# Substitutions in a nanobody against a Mop domain protein

The target is a Mop domain-containing protein from Oxalobacteraceae: MNRLPAMLTAIETEGSIALLQAAIGERRFTAMLVGVGDALQGWEAGQPVTLLFKETEVSLAKDLRGLISMRNRMPCRIVDIDKGRLLTRTVLDFDGRRIESIITTRAADALALAPGDAVEALVKANEMTVIRDAG

The starting binder is a nanobody: EVQLVESGGRLVRTGGSLRLSCAASGLIFAKYNMSWFRQAPGKEREVVADIDNDGIITWHADFVKGRFTISRDNAKNTVYLQMNSLKPEDTAVYYCARLDVEGSPAEYHWGQGTQVTVSS

Backbone model:
Amino acid sequence: MNRLPAMLTAIETEGSIALLQAAIGERRFTAMLVGVGDALQGWEAGQPVTLLFKETEVSLAKDLRGLISMRNRMPCRIVDIDKGRLLTRTVLDFDGRRIESIITTRAADALALAPGDAVEALVKANEMTVIRDAG
Amino acid sequence: EVQLVESGGRLVRTGGSLRLSCAASGLIFAKYNMSWFRQAPGKEREVVADIDNDGIITWHADFVKGRFTISRDNAKNTVYLQMNSLKPEDTAVYYCARLDVEGSPAEYHWGQGTQVTVSS
């Protein structure tokens, strides 16, 4: 599980759906939560939160051009690659923080991933979740 | 009622080894990701390791990498933390936790904790 400390900046709700905006420095992140009910009672902008996302839900892009709908985009540098037969784990440096991605080895080969490569880590808003840090 | 019960914490010398266990009851254990956290006196609770529901994908914090190994046995409803090359800095209460991601927002559910003390 990847964990990034962040600051909650906005909460928008409609029915059972909530969009939470968070910031890490100047970088903005979006988490789409479904079925929230009253679970966001007491949540306010300005509170510290932790962003949670699975390694298997981190897509990698190399020299991506054009527009993409993924809301969470993290410019990274590859620190390490552990290539298995079916799955490849990459260790990424995101602004001095470690995050990890697990993709198929065929995808890693197609991207010609190597340590030192500049890549973009991509996570959909619905694959980003949030836990509130104790204040 | 879901319960997580940690065991195996004790006093051990620097350089020693210890295995923690966490027994789960009242839940479909193989559905949940599991974590180990620790809390030293005067410090905030910090994540040590986590493991996915089928035990294939693990994560370890940098300060324990190469020394601690998380594992699980879904047939016994148990998660483990193997701790090797223990240091005095590893002295803490260790907590087992399950992560509930089906509710929104995400929420940890904690055990009672087990004390690990590493003497110099």

The site combines hydrophobic target residues, including L33, V34, W43, L52 and I131, with charged ones such as R3, K54, E55 and R98. The nanobody's third binding loop, CDR3, lies against the hydrophobic group, while CDR2 and the nearby framework meet the target's M1, R3 and R98. Numbering is sequential along each chain and follows no antibody scheme.

All structures and binding effects here are computed predictions, not experimental measurements. Each design makes one substitution in the best design so far and is compared with it.

## D50V

What happens when valine replaces this CDR2 aspartate?

Result: D50V is predicted to weaken binding sharply. D50 forms a salt bridge with target R3, rests against target M1 and hydrogen-bonds to its backbone. Valine cannot supply those polar interactions, a likely cause, although the variant cannot be reliably placed on the target.

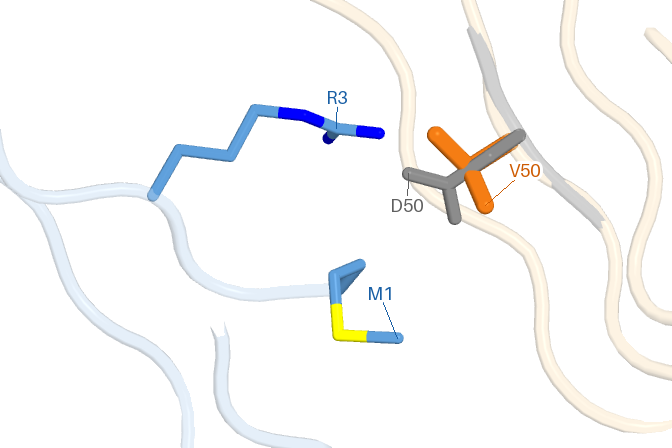
D50V overlaid on the earlier pose, with the old side chain in gray, the new one in orange and target M1 and R3 in blue. Here and below, any dashes link polar atoms that lie close in one sampled model; the text goes by what most predictions agree on, which may be fewer bonds.

## D50M

How does methionine fare at the same position?

Result: With D50M, predicted binding is far weaker. Again the binding geometry is uncertain. Methionine is longer and more flexible than valine but equally uncharged, suggesting that hydrophobic bulk cannot stand in for the carboxylate.

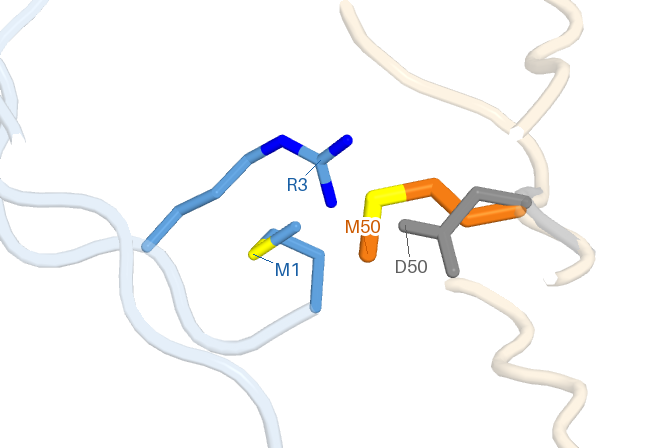
D50M overlaid on the earlier pose, beside target M1 and R3.

## S104G

What does removing this CDR3 side chain do?

Result: S104G is predicted to improve binding and is carried forward. Serine lies against target L33 and hydrogen-bonds to the backbone of target V34, whereas glycine only grazes that stretch and target T129. The contacts do not explain the gain, but glycine's small size and backbone freedom may help the loop settle.

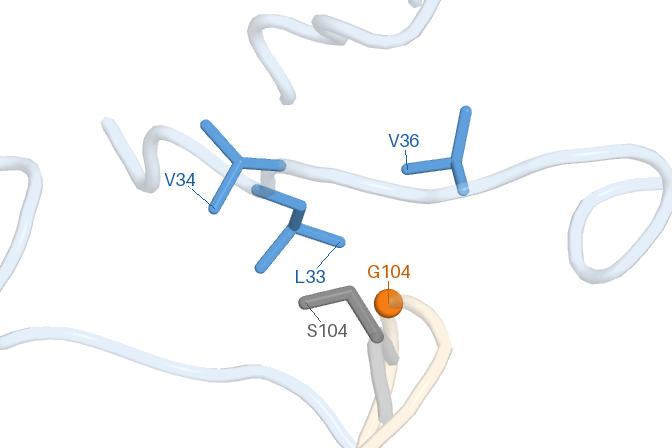
S104G with target L33, V34 and V36.

## P105L

What if the neighboring proline becomes leucine?

Result: Predicted affinity increases with P105L, which is kept. Proline contacts target L33, A39, L40 and W43, and leucine retains A39 and W43. Elsewhere, binder V101 now meets target T129, while binder G103 and G104 gain backbone hydrogen bonds to target V34 and V130, respectively. Removing proline's rigid ring may allow this closer fit.

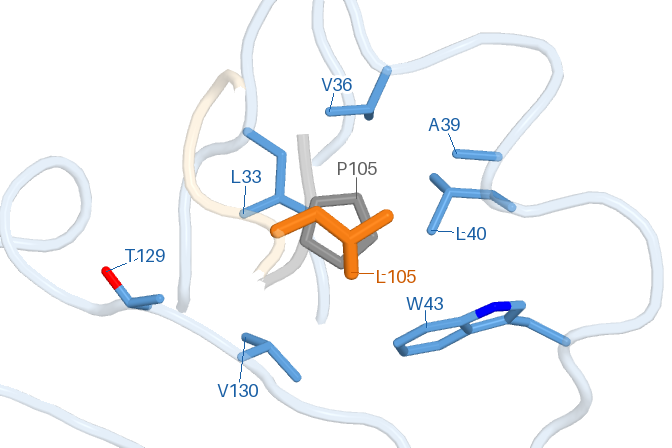
P105L among target residues including L33, A39, L40 and W43.

## W59E

How does glutamate compare with tryptophan in CDR2?

Result: W59E is predicted to impair binding severely. Tryptophan leans on target R98, while glutamate puts a negative charge near target E55 and E100. Hydrogen bonds from binder D50 to target M1 and binder H60 to target R98 also disappear. Repulsion and lost packing may both contribute.

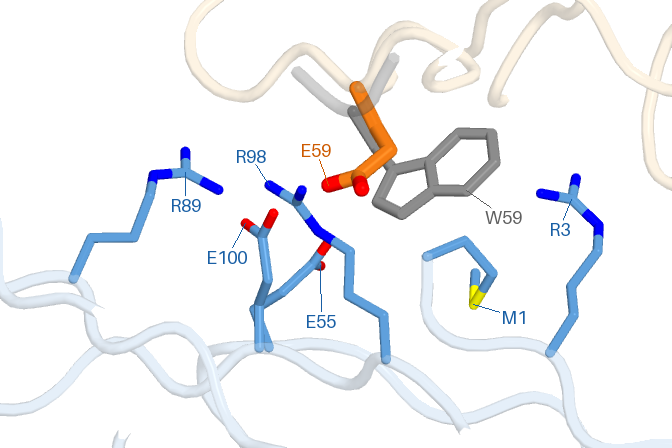
W59E with target residues including E55, R98 and E100.

## N33D

What follows from a negative charge in CDR1?

Result: N33D is predicted to strengthen binding and joins the best design so far. Asparagine only brushes target M1 and K54, but aspartate forms a salt bridge with that lysine. The two side chains are similar in size, so charge probably accounts for the benefit.

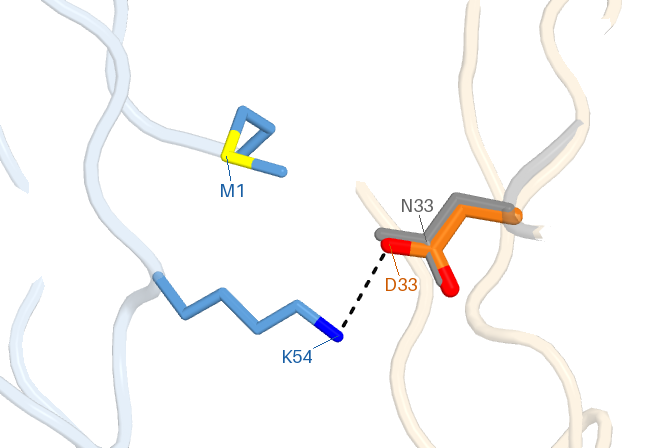
N33D beside target M1 and K54.

## Y108G

What happens when glycine replaces this CDR3 tyrosine?

Result: Predicted affinity decreases steeply with Y108G. Tyrosine hydrogen-bonds to target R3 and sits against target I131, serving both polar and hydrophobic parts of the site. Glycine has no side chain for either job, a plausible explanation, though the variant's position on the target is uncertain.

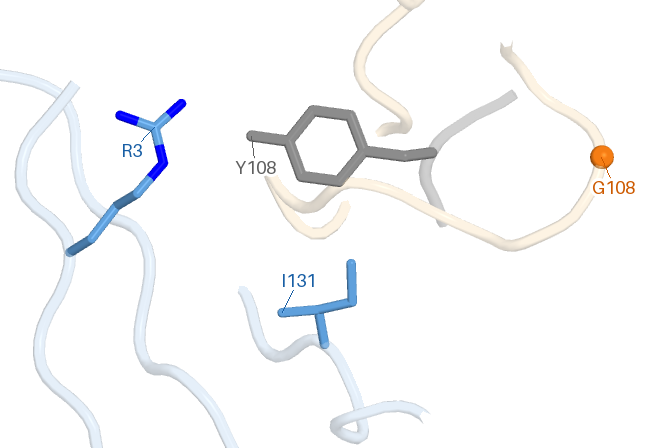
Y108G overlaid on the earlier pose, with target R3 and I131.

## G104Y

How does an aromatic ring fare at CDR3 position 104?

Result: G104Y is predicted to diminish binding greatly. Tyrosine contacts target L33 and V34, but its backbone hydrogen bond goes to target T129 in place of V130. Binder L99 and V101 also lose their packing against target L52 and T129. The ring seems to displace the loop.

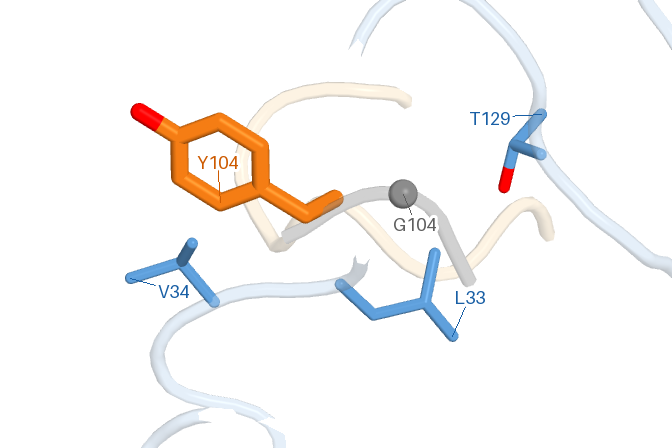
G104Y with target L33, V34 and T129.

## E102Q

What does neutralizing this CDR3 glutamate do?

Result: E102Q leaves predicted binding about the same and is not kept. Either side chain makes only glancing contact with target V36, so this charge appears to matter little.

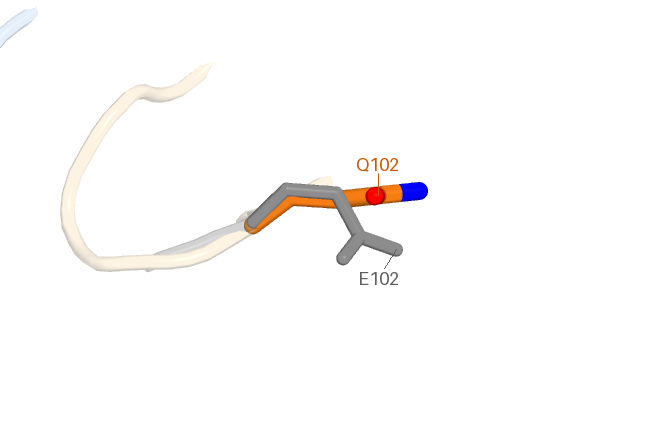
E102Q, with no target residue near enough to be drawn.

## L99G

What if this CDR3 leucine becomes glycine?

Result: Predicted binding is much weaker with L99G. Leucine nestles against target L52, while glycine makes no consistent contact with the target. Burying nonpolar surfaces together generally stabilizes a complex, and that is probably what is lost.

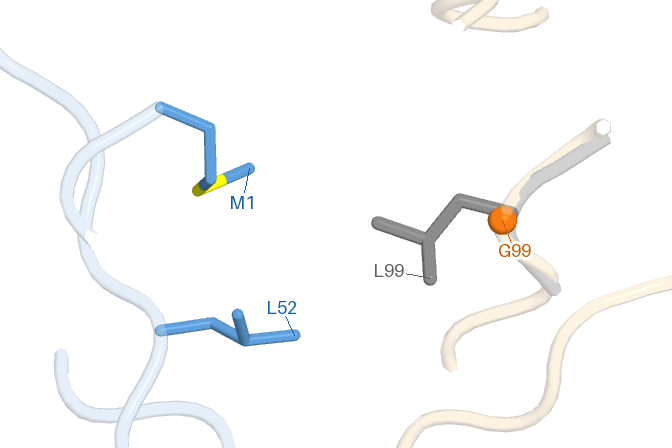
L99G with target M1 and L52.

## A106V

How does valine compare with alanine in CDR3?

Result: A106V is predicted to weaken binding substantially. Valine preserves alanine's backbone hydrogen bond to target V130 and adds packing against target T129 and I131. However, binder L99 loses its hold on target L52, as does binder V101 on target T129. The branched side chain may gain its contacts at its neighbors' expense.

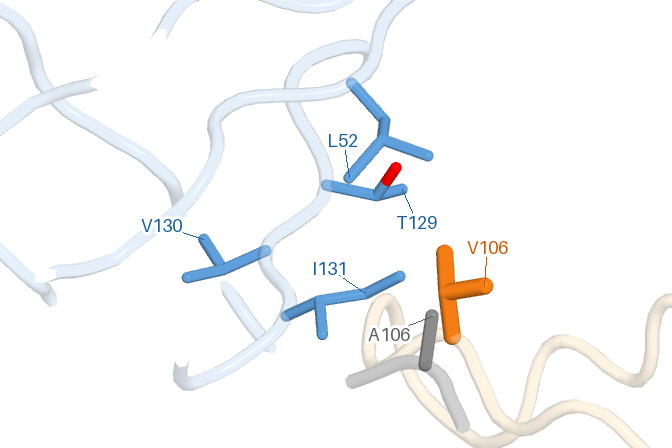
A106V with target L52, T129, V130 and I131.

## S35R

What does arginine do in place of this CDR1 serine?

Result: S35R is predicted to impair binding. Serine scarcely reaches target R3. Arginine contacts target M1, and binder L105 gains contact with target V36, but the new positive charge lies near target R3, which loses its hydrogen bond to binder Y108. Repulsion plausibly outweighs the added packing.

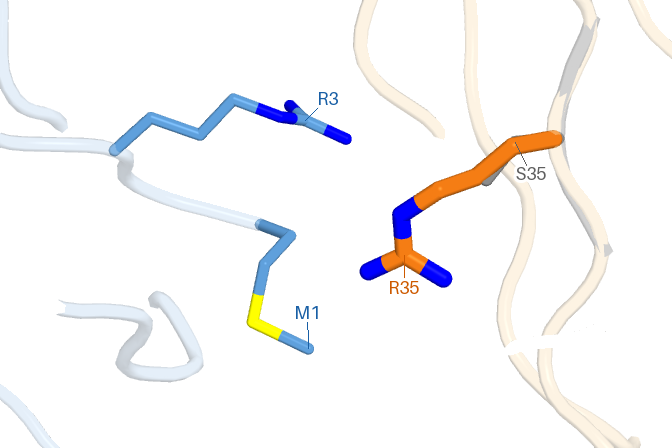
S35R beside target M1 and R3.

## G104E

What about an acidic side chain at position 104?

Result: With G104E, predicted affinity decreases sharply. As with tyrosine, the backbone hydrogen bond shifts from target V130 to T129, and binder V101 no longer rests on that threonine. A similar effect from such different side chains points to a need for glycine's size or flexibility.

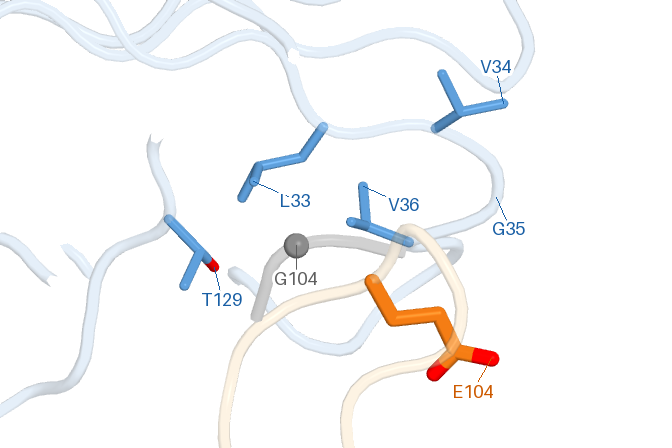
G104E with target L33, V34, G35, V36 and T129.

## D33E

Does the length of the CDR1 acid matter?

Result: Predicted affinity is essentially unchanged by D33E, so aspartate stays. Glutamate preserves the salt bridge to target K54, and binder L105 picks up contact with target L33. Charge seems more important here than exact reach.

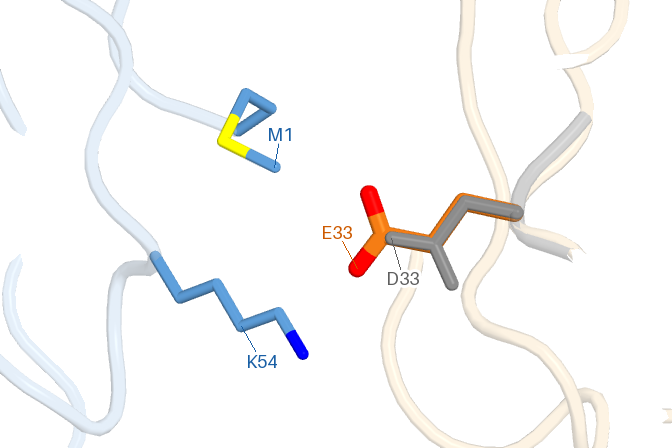
D33E beside target M1 and K54.

## L99V

How does valine fare at CDR3 position 99?

Result: L99V is predicted to diminish binding. Valine is hydrophobic but shorter than leucine, and it makes no lasting contact with L52 or any other target residue. Together with the larger loss for glycine, this suggests that the position needs leucine's reach.

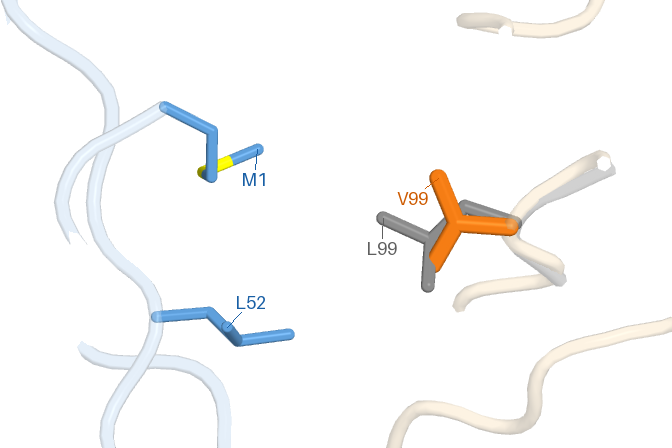
L99V with target M1 and L52.

## G104L

What happens with leucine at position 104?

Result: Predicted binding is far weaker with G104L. Leucine meets target N126 and binder L105 gains target L33, but the backbone hydrogen bond to target V130 is gone. Serine, tyrosine, glutamate and leucine all trail glycine, consistent with a loop conformation that tolerates side chains poorly here.

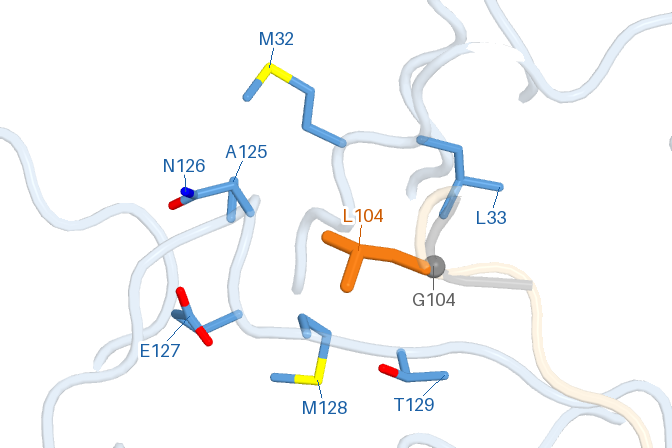
G104L among target residues including L33, N126 and T129.

## T58E

What if this CDR2 threonine becomes glutamate?

Result: T58E makes no appreciable difference to predicted binding, and threonine is retained. Both residues make a backbone hydrogen bond to target R89, which may be why the side chain has little influence.

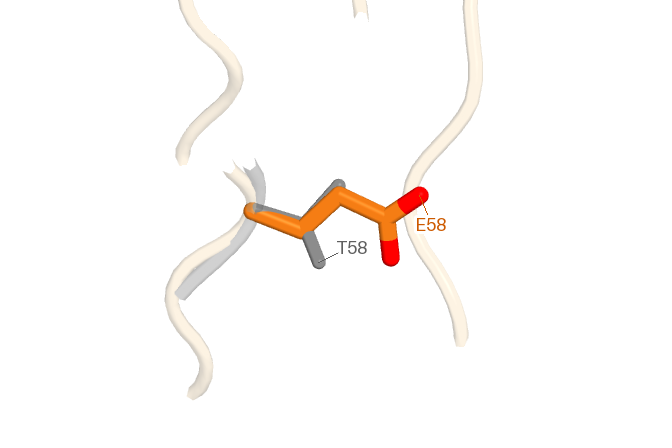
T58E, with no target residue close enough to appear.

## G103D

How does aspartate compare with glycine at CDR3 position 103?

Result: G103D is predicted to impair binding heavily. Aspartate lies against target G35 and V36, but glycine's backbone hydrogen bond to target V34 is lost, along with the one from binder G104 to target V130. The added side chain probably shifts this stretch of backbone.

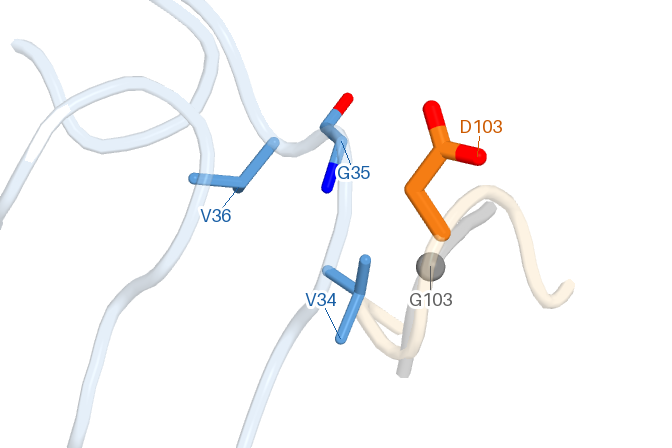
G103D with target V34, G35 and V36.

## The final design

The best design overall carries N33D+S104G+P105L, and its predicted binding is far stronger than that of the starting nanobody. Its interface is modelled with confidence.

Its sequence is: EVQLVESGGRLVRTGGSLRLSCAASGLIFAKYDMSWFRQAPGKEREVVADIDNDGIITWHADFVKGRFTISRDNAKNTVYLQMNSLKPEDTAVYYCARLDVEGGLAEYHWGQGTQVTVSS

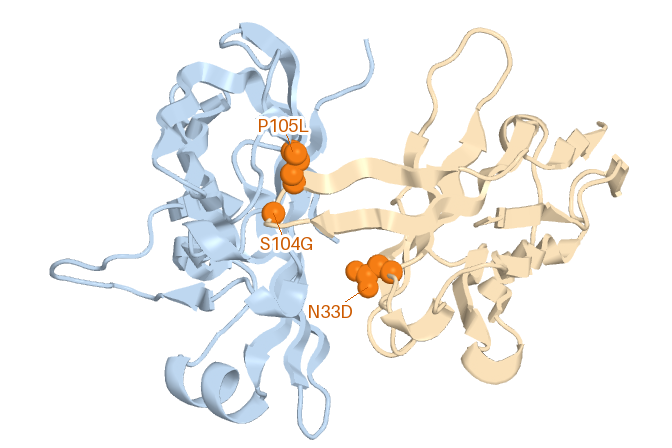
The whole complex, with the target in pale blue, the binder in pale orange and the N33D+S104G+P105L positions as orange spheres.

## What this target wants from a binder

The predictions favor acidic side chains facing the target's basic residues: binder D50 at target R3, and aspartate or glutamate at binder position 33 for target K54. Binder D62 also pairs with target R98, though no substitution tests it. They disfavor hydrophobic replacements at binder position 50 and like charges placed together, as with arginine at 35 or glutamate in place of tryptophan at 59.

In CDR3, the predictions favor a backbone that hydrogen-bonds directly to target V34 and V130, with small residues at binder G103, G104 and A106. Larger side chains belong around them: binder L99 on target L52, binder L105 against target A39, L40 and W43, and binder Y108 at target R3 and I131. Binder positions 58 and 102 tolerate the polar substitutions tried. The recurring thing to avoid is extra bulk at binder positions 103, 104 and 106, where predicted binding falls steeply even when the new side chain adds contacts of its own.